The starting design was a 75-residue helical minibinder with no well-defined place on its target, a bacterial DUF5329 domain-containing protein. All structures and effects on binding described here came from computational prediction, and none was measured in a laboratory.

Target sequence: MRWRNILFMVLIVLSSASYAADNRDTMEKEIRHLFDHLQNSSCEFNRNGKWYTAEEAVAHIHHKYQYLLKKGLIDSTEQFIDRAASESSLSGKPYMVRCGASEPIKSSDWFHNELRRFRE

Starting binder: QKKYSPIQIFEAKLQIEDKIQRILKRMKAEGEGSENAKENKEKLKALYSSLEALDKFPDNPKIVNAILAILAALP

Predicted structure:
């Protein structure tokens, strides 16, 4: 009885650790792709009424990402988008993206659209 | 008085750092002899003091509100 319970607990822990590692690897690959996509874009990002280059946006969003990651507040790529890349944490105003002559769209939509494309 | 969350303080620091970099870039482009040199130096002093204050007193809403007013006043 007691050794069987220990064995079951070990198996549960080992299975949970493998599943968590696979999910983390997938998330990190997706987030890396999103940063690369932004870095290689010709788009501009609006934060609180001011337009920034893609390079400036990468630096800003990456700093927020690292902070949130250290706090254990990012467990999925969707959470990265929503918490680091979608709006100002100070004002709550949405970030906007414009690419060339196109009308601006929400940064949240821009990132979720690319994530969907990457996963297909 | 409302205290600010850690993420709000972190975002304020990032915005201060962005403004510092834009002023440094402007000063490099304009040179030391420009008519804006003194004003840009005073803006930098206020922004660096704001970073230090956010680091030392993040739980003081009066200090943080004053810093947010500085951020709002600087383009």
């Amino acid at each position: 009885m007691r050794w069987r319970n220990i064995l079951f607990m070990v198996l549960i822990v080992l299975s949970s650790a493998s599943y968590a590692a696979d999910n983390r690897d997938t998330m990190e690959k997706e987030i890396r792709h999103l940063f690369d996509h932004l870095q290689n874009s010709s788009c501009e990002f609006n934060r609180n009424g001011k337009w920034y280059t893609a390079e400036e946006a990468v630096a800003h969003i990456h700093h927020k990402y690292q902070y949130l990651l250290k706090k254990g507040l990012i467990d999925s790529t969707e959470q990265f988008i929503d918490r680091a890349a979608s709006e100002s944490s100070l004002s709550g105003k949405p970030y906007m993206v414009r690419c060339g002559a196109s009308e601006p769209i929400k940064s949240s939509d821009w990132f979720h659209n690319e994530l969907r494309r990457f996963r297909e | 008085q409302k205290k600010y969350s850690p993420i709000q303080i972190f975002e304020a620091k990032l915005q201060i750092e962005d403004k510092i970099q834009r002023i440094l870039k402007r000063m490099k482009a304009e040179g030391e002899g420009s008519e804006n040199a003194k004003e840009n130096k005073e803006k930098l002093k206020a922004l660096y003091s704001s970073l230090e204050a956010l680091d030392k007193f993040p739980d003081n809403p009066k200090i943080v509100n004053a810093i947010l007013a500085i951020l709002a006043a600087l383009p």

Each trial was made from, and compared with, the best design so far, called the reference.

Trial 1 tested Q8T, and the bottom line was poorer predicted binding. The edit put a shorter, branched side chain in the binder's first helix. Neither version could be placed reliably on the target, so no contact explained the loss.

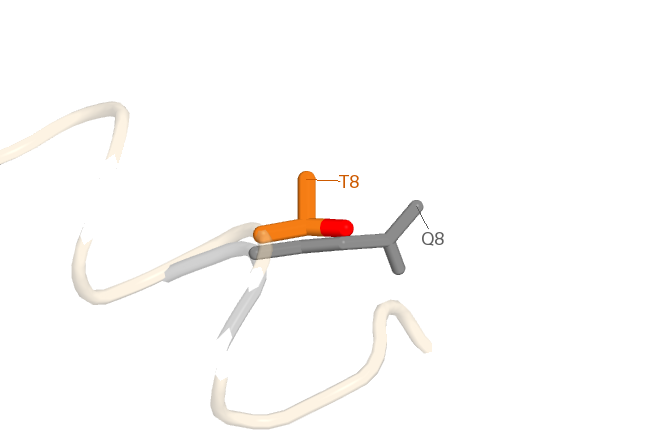
The Q8T site, with the old binder laid onto the new pose, the old side chain in gray and the new in orange; target residues, blue in close-ups, are too distant to appear. The close-ups each come from a single predicted structure, whose polar contacts are dashed; some don't hold up in repeat predictions, and the text doesn't count them.

In trial 2, the predicted outcome for E11P was a loss. Proline tends to disrupt helices and may have done so in the first helix here, but the binder's placement was uncertain both before and after.

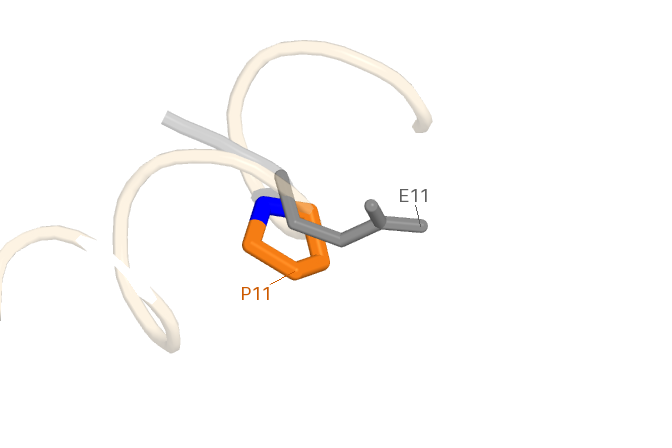
The E11P site, with the old binder laid onto the new pose and no target residue near enough to draw.

Trial 3, E11N, was predicted to reduce affinity. A shorter, neutral amide replaced the same glutamate, again without a dependable interface to interpret. The starting design remained the reference.

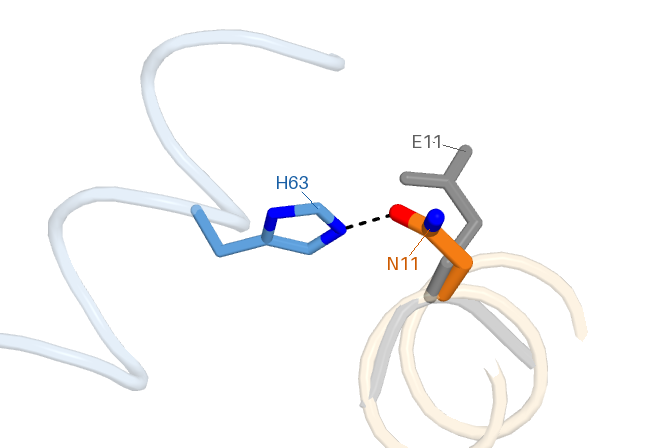
E11N and target His63, with the old binder laid onto the new pose.

With I7F installed in trial 4, the design was predicted to be a far superior binder. It now took up a definite position, with Phe7 of its first helix resting against target Lys64, Tyr67, Leu68 and Ser89. A broad aromatic ring probably suited this patch, where tyrosine, leucine and the hydrocarbon stem of lysine offered nonpolar surface. I7F was carried forward.

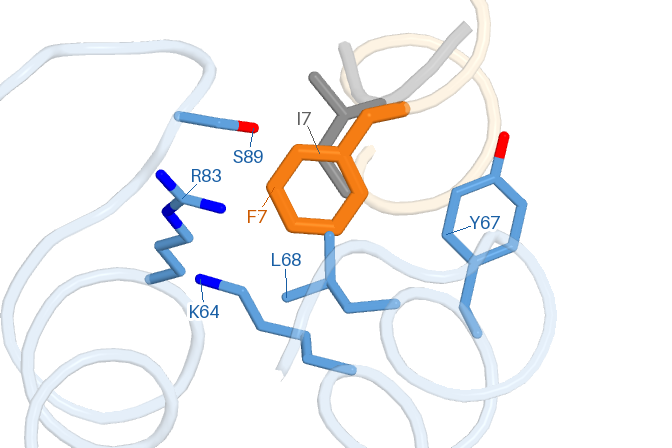
I7F among target Lys64, Tyr67, Leu68, Arg83 and Ser89.

The I9V variant of trial 5 was expected to bind about as tightly as the reference. Although it lay in the first helix, position 9 made no lasting contact with the target as either residue, which likely made the loss of a carbon unimportant. The edit was not kept.

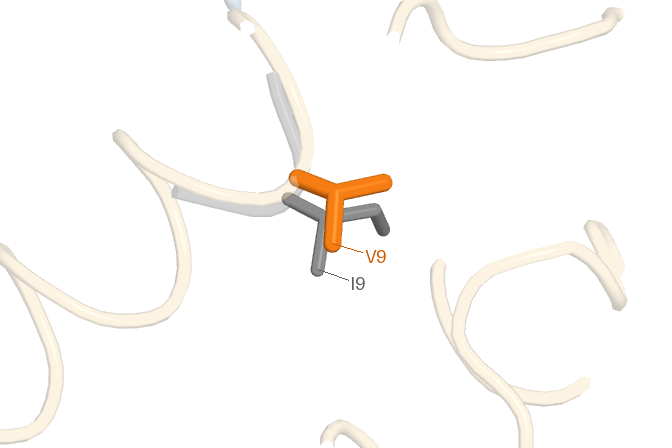
The I9V site, with no target residue close enough to show.

For E11M in trial 6, the prediction was sharply reduced binding. Binder Glu11 had nestled against target Lys64, Ser88, Ser89 and Leu90, forming a salt bridge with Lys64 and hydrogen bonds to Ser88, Ser89, Tyr95 and the Ser89 backbone. With methionine, the binder no longer had a reliable placement. Methionine has similar reach but no carboxylate, suggesting that this polar network anchored the helix. Glu11 stayed.

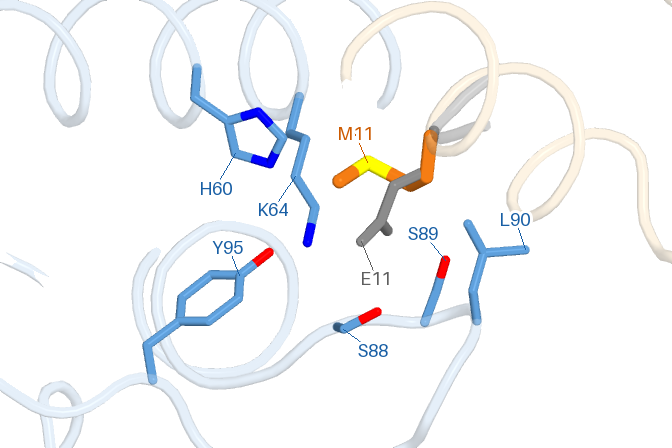
E11M laid onto the earlier design's pose, beside target His60, Lys64, Ser88, Ser89, Leu90 and Tyr95.

Trial 7, Q15D, came down to improved binding in the prediction. Gln15, in the binder's first helix, had only grazed target Asn48, His60, Ser88 and Leu90, whereas Asp15 formed a salt bridge with target Arg47. That charge pair apparently outweighed the loss of the hydrogen bond from binder Glu11 to target Ser88. Q15D joined I7F in the reference.

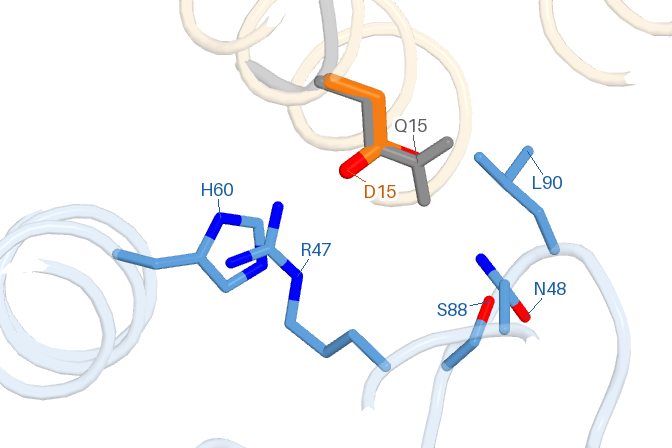
Q15D with target Arg47, Asn48, His60, Ser88 and Leu90.

In trial 8, the computed outcome for F7Y against the reference was a wash. Tyrosine kept the packing against target Lys64, Tyr67, Leu68 and Ser89 and added a hydrogen bond to the backbone of target Arg83. The new bond may only have repaid the cost of taking a hydroxyl out of water. Phe7 was retained.

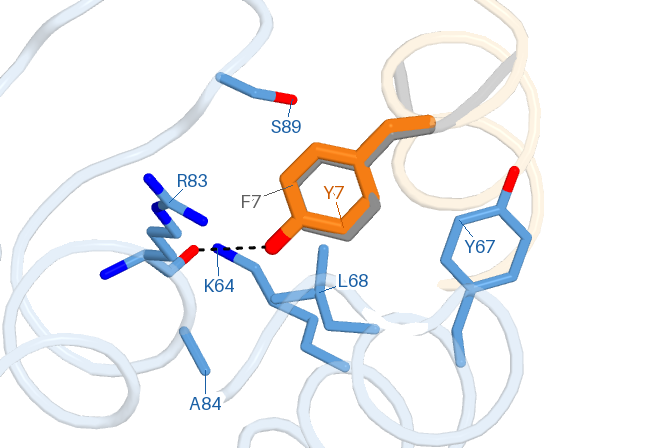
F7Y among target Lys64, Tyr67, Leu68, Arg83, Ala84 and Ser89.

Trial 9, E32P, was predicted to be roughly neutral for affinity. This binder loop position had no persistent contact with the target before or after, and loops often accommodate proline more readily than helices do. The reference was unchanged.

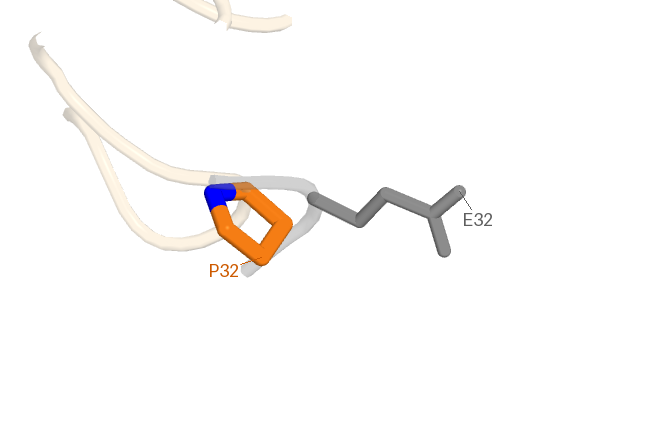
The E32P site, with no target residue within drawing distance.

With F7L+D15M in place for trial 10, the model gave a far inferior binder. The edits removed both the ring that lay against target Lys64, Tyr67, Leu68 and Ser89 and the charge that paired with target Arg47, and the variant could not be positioned with confidence. Either loss could have mattered, and their shares could not be separated. Both edits were dropped.

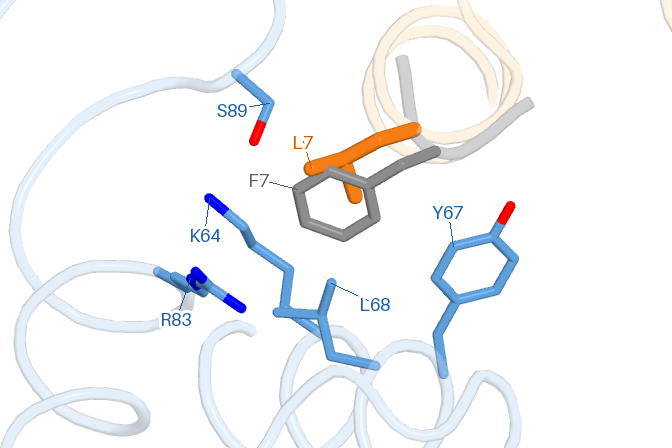
The F7L edit with target Lys64, Tyr67, Leu68, Arg83 and Ser89.

The Q8Y variant of trial 11 was expected to bind much more weakly than the reference. Binder Gln8 had lain against target Ser89 and Leu90 while hydrogen bonding to the Ser89 backbone. Tyrosine kept the packing but lost the bond. Target Leu90 also lost contact with binder Tyr4 and Leu68, though it gained contact with binder Asp15. The bulky ring probably disturbed a close fit around this target loop, and Gln8 stayed.

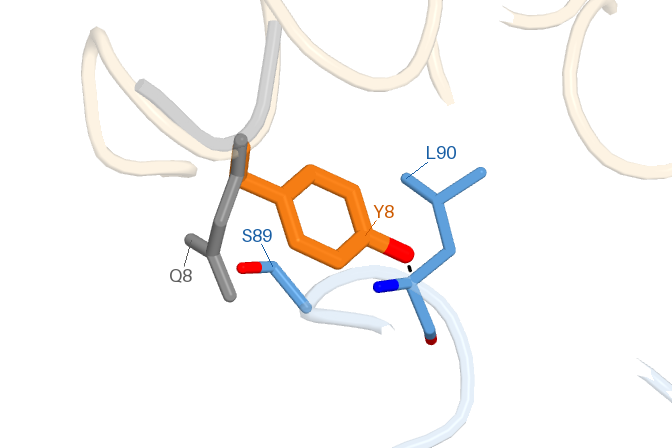
Q8Y beside target Ser89 and Leu90.

Trial 12 examined E11R+L14Y, and the predicted call was greatly reduced binding. Binder Glu11 had held target Lys64, Ser89 and Tyr95 through polar contacts, and binder Leu14 had leaned on target His60 and His63. The variant had no trustworthy placement and was set aside. Putting a positive charge near Lys64 was a plausible cause, consistent with every earlier loss at position 11, but the larger residue at 14 may also have contributed.

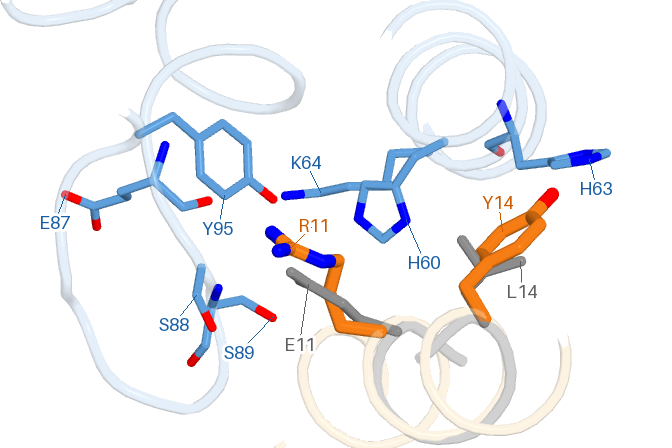
E11R+L14Y laid onto the earlier design's pose, with target His60, His63, Lys64, Glu87, Ser88, Ser89 and Tyr95.

The bottom line on K19E+N65D, trial 13, was improved predicted binding. Lys19 in the binder's first helix had sat near the like charge of target Lys50, and Glu19 turned that encounter into a salt bridge. Position 65, in the third helix, had no stable target contact in either form. Elsewhere, binder Lys25 replaced binder Arg22 as the salt-bridge partner of target Glu56, and the backbone of binder Leu71 gained a hydrogen bond to Lys50. The charge reversal offered a visible rationale, but neither edit was tested alone. Both were carried forward.

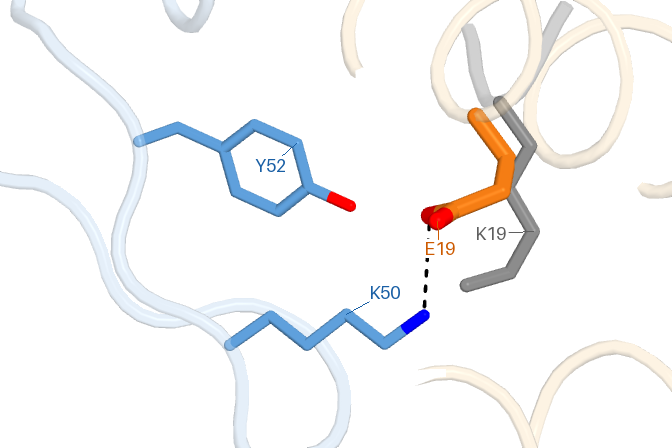
The K19E edit beside target Lys50 and Tyr52.

In trial 14, the modelled outcome for F7I was a loss. The restored isoleucine still touched target Lys64, Tyr67, Leu68 and Ser89. However, binder Gln8 and Ala12 lost their packing against target Ser89 and Leu90, respectively, even as binder Glu11 regained its bond to target Ser88. This suggested that an aromatic ring helped seat the neighboring stretch of helix. Phe7 stayed.

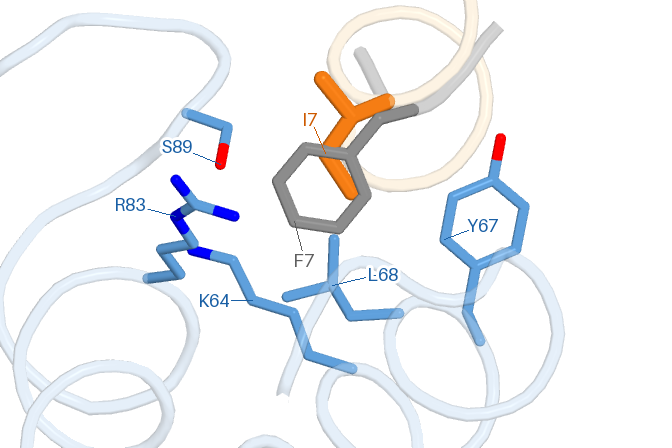
F7I among target Lys64, Tyr67, Leu68, Arg83 and Ser89.

Trial 15, P6G+L74V, was computed to leave affinity about the same. Pro6, early in the binder's first helix, had just brushed target Tyr67, and in the variant the backbones of binder Gly6 and Phe7 hydrogen bonded to it. Binder Asp15 also gained a bond to target Asn48. Binder loop residue 74 bonded to target Lys50 through its backbone whether leucine or valine. The contacts did not explain why the added bonds brought no gain, and neither edit was kept.

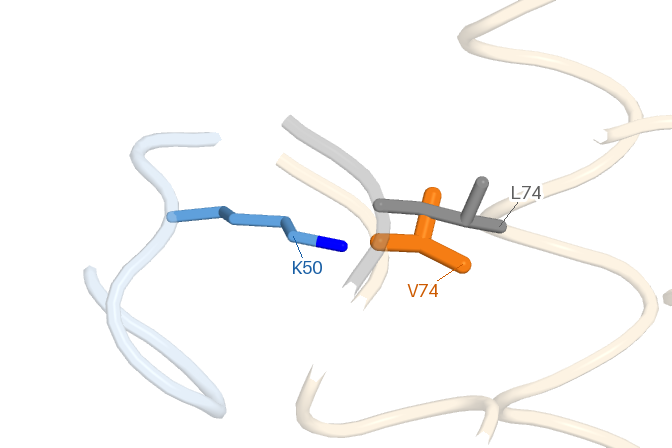
The L74V edit next to target Lys50.

Carrying L14V+E19Y in trial 16, the design was predicted to be an inferior binder. Val14 still met target His60 and His63, while Tyr19 exchanged the salt bridge with target Lys50 for a hydrogen bond and packing. The missing charge, or valine's smaller size and lower helix propensity, could have accounted for the decline. The pair was discarded.

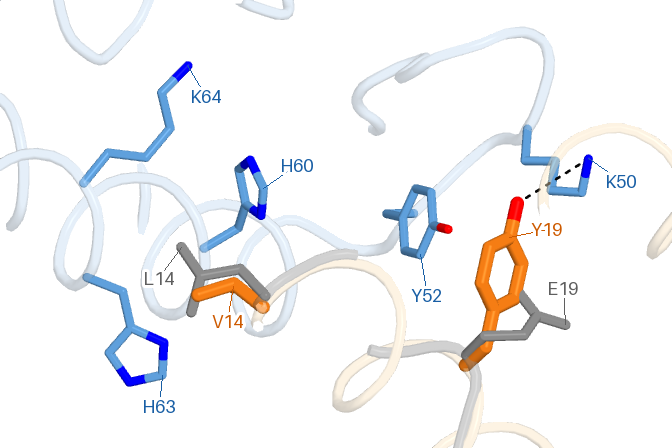
L14V+E19Y with target Lys50, Tyr52, His60, His63 and Lys64.

The R22H variant of trial 17 was expected to bind more weakly than the reference. Arg22, in the binder's first helix, had rested against target Tyr52, whereas histidine only skimmed target Glu56. The backbones of binder Leu71 and Leu74 also lost their hydrogen bonds to target Lys50. Arginine's long reach seemed to support this end of the interface, and it was retained.

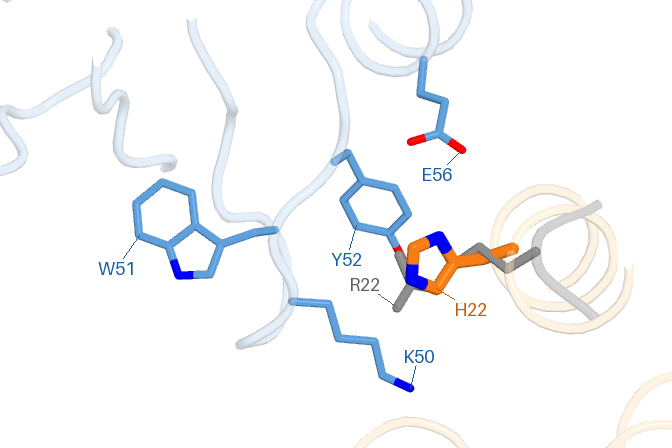
R22H with target Lys50, Trp51, Tyr52 and Glu56.

The best design overall was that of trial 13, I7F+Q15D+K19E+N65D. It had a confidently modelled interface and was predicted to bind far better than the start.

Final binder: QKKYSPFQIFEAKLDIEDEIQRILKRMKAEGEGSENAKENKEKLKALYSSLEALDKFPDNPKIVDAILAILAALP

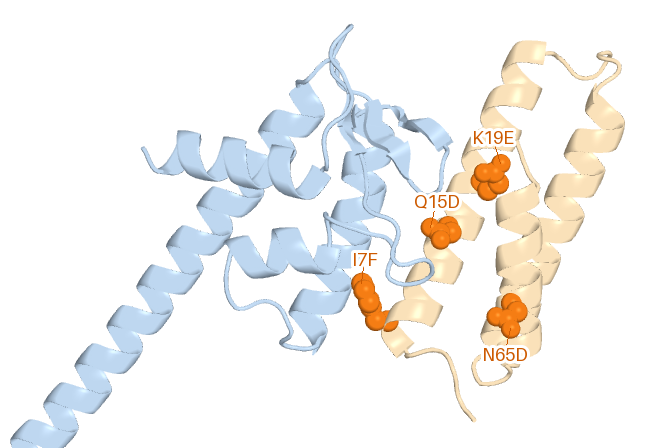
The whole final complex, with the target in pale blue, the binder in pale orange and the side chains that differ from the start as orange spheres.

For this target, the predictions favored a binder helix with an aromatic residue at position 7, either phenylalanine or tyrosine, against target Lys64, Tyr67, Leu68 and Ser89. Beside it they favored glutamine at 8 to bond to the target's Ser89 backbone, and glutamate at 11 to engage target Lys64, Ser89 and Tyr95. Farther along, acidic side chains suited the target's positive charges, with binder Asp15 facing Arg47 and, on the evidence of paired edits only, binder Glu19 facing Lys50. Arginine was preferred to histidine at 22, against target Tyr52.

Other contacts were never tested in isolation. Binder Phe10 lay against target His63 and Tyr67, binder Leu14 against target His60 and His63, and binder Tyr4, Ala12 and Leu68 around target Leu90. Binder Asp18 and Lys25 formed salt bridges with target Arg47 and Glu56, respectively.

The predictions argued against replacing binder Glu11, putting a bulky ring at 8, using an aliphatic residue at 7 or, more tentatively, leaving a positive charge opposite target Lys50. Single edits away from the interface, at 9 and 32, changed little, and extra hydrogen bonds did not by themselves ensure tighter predicted binding.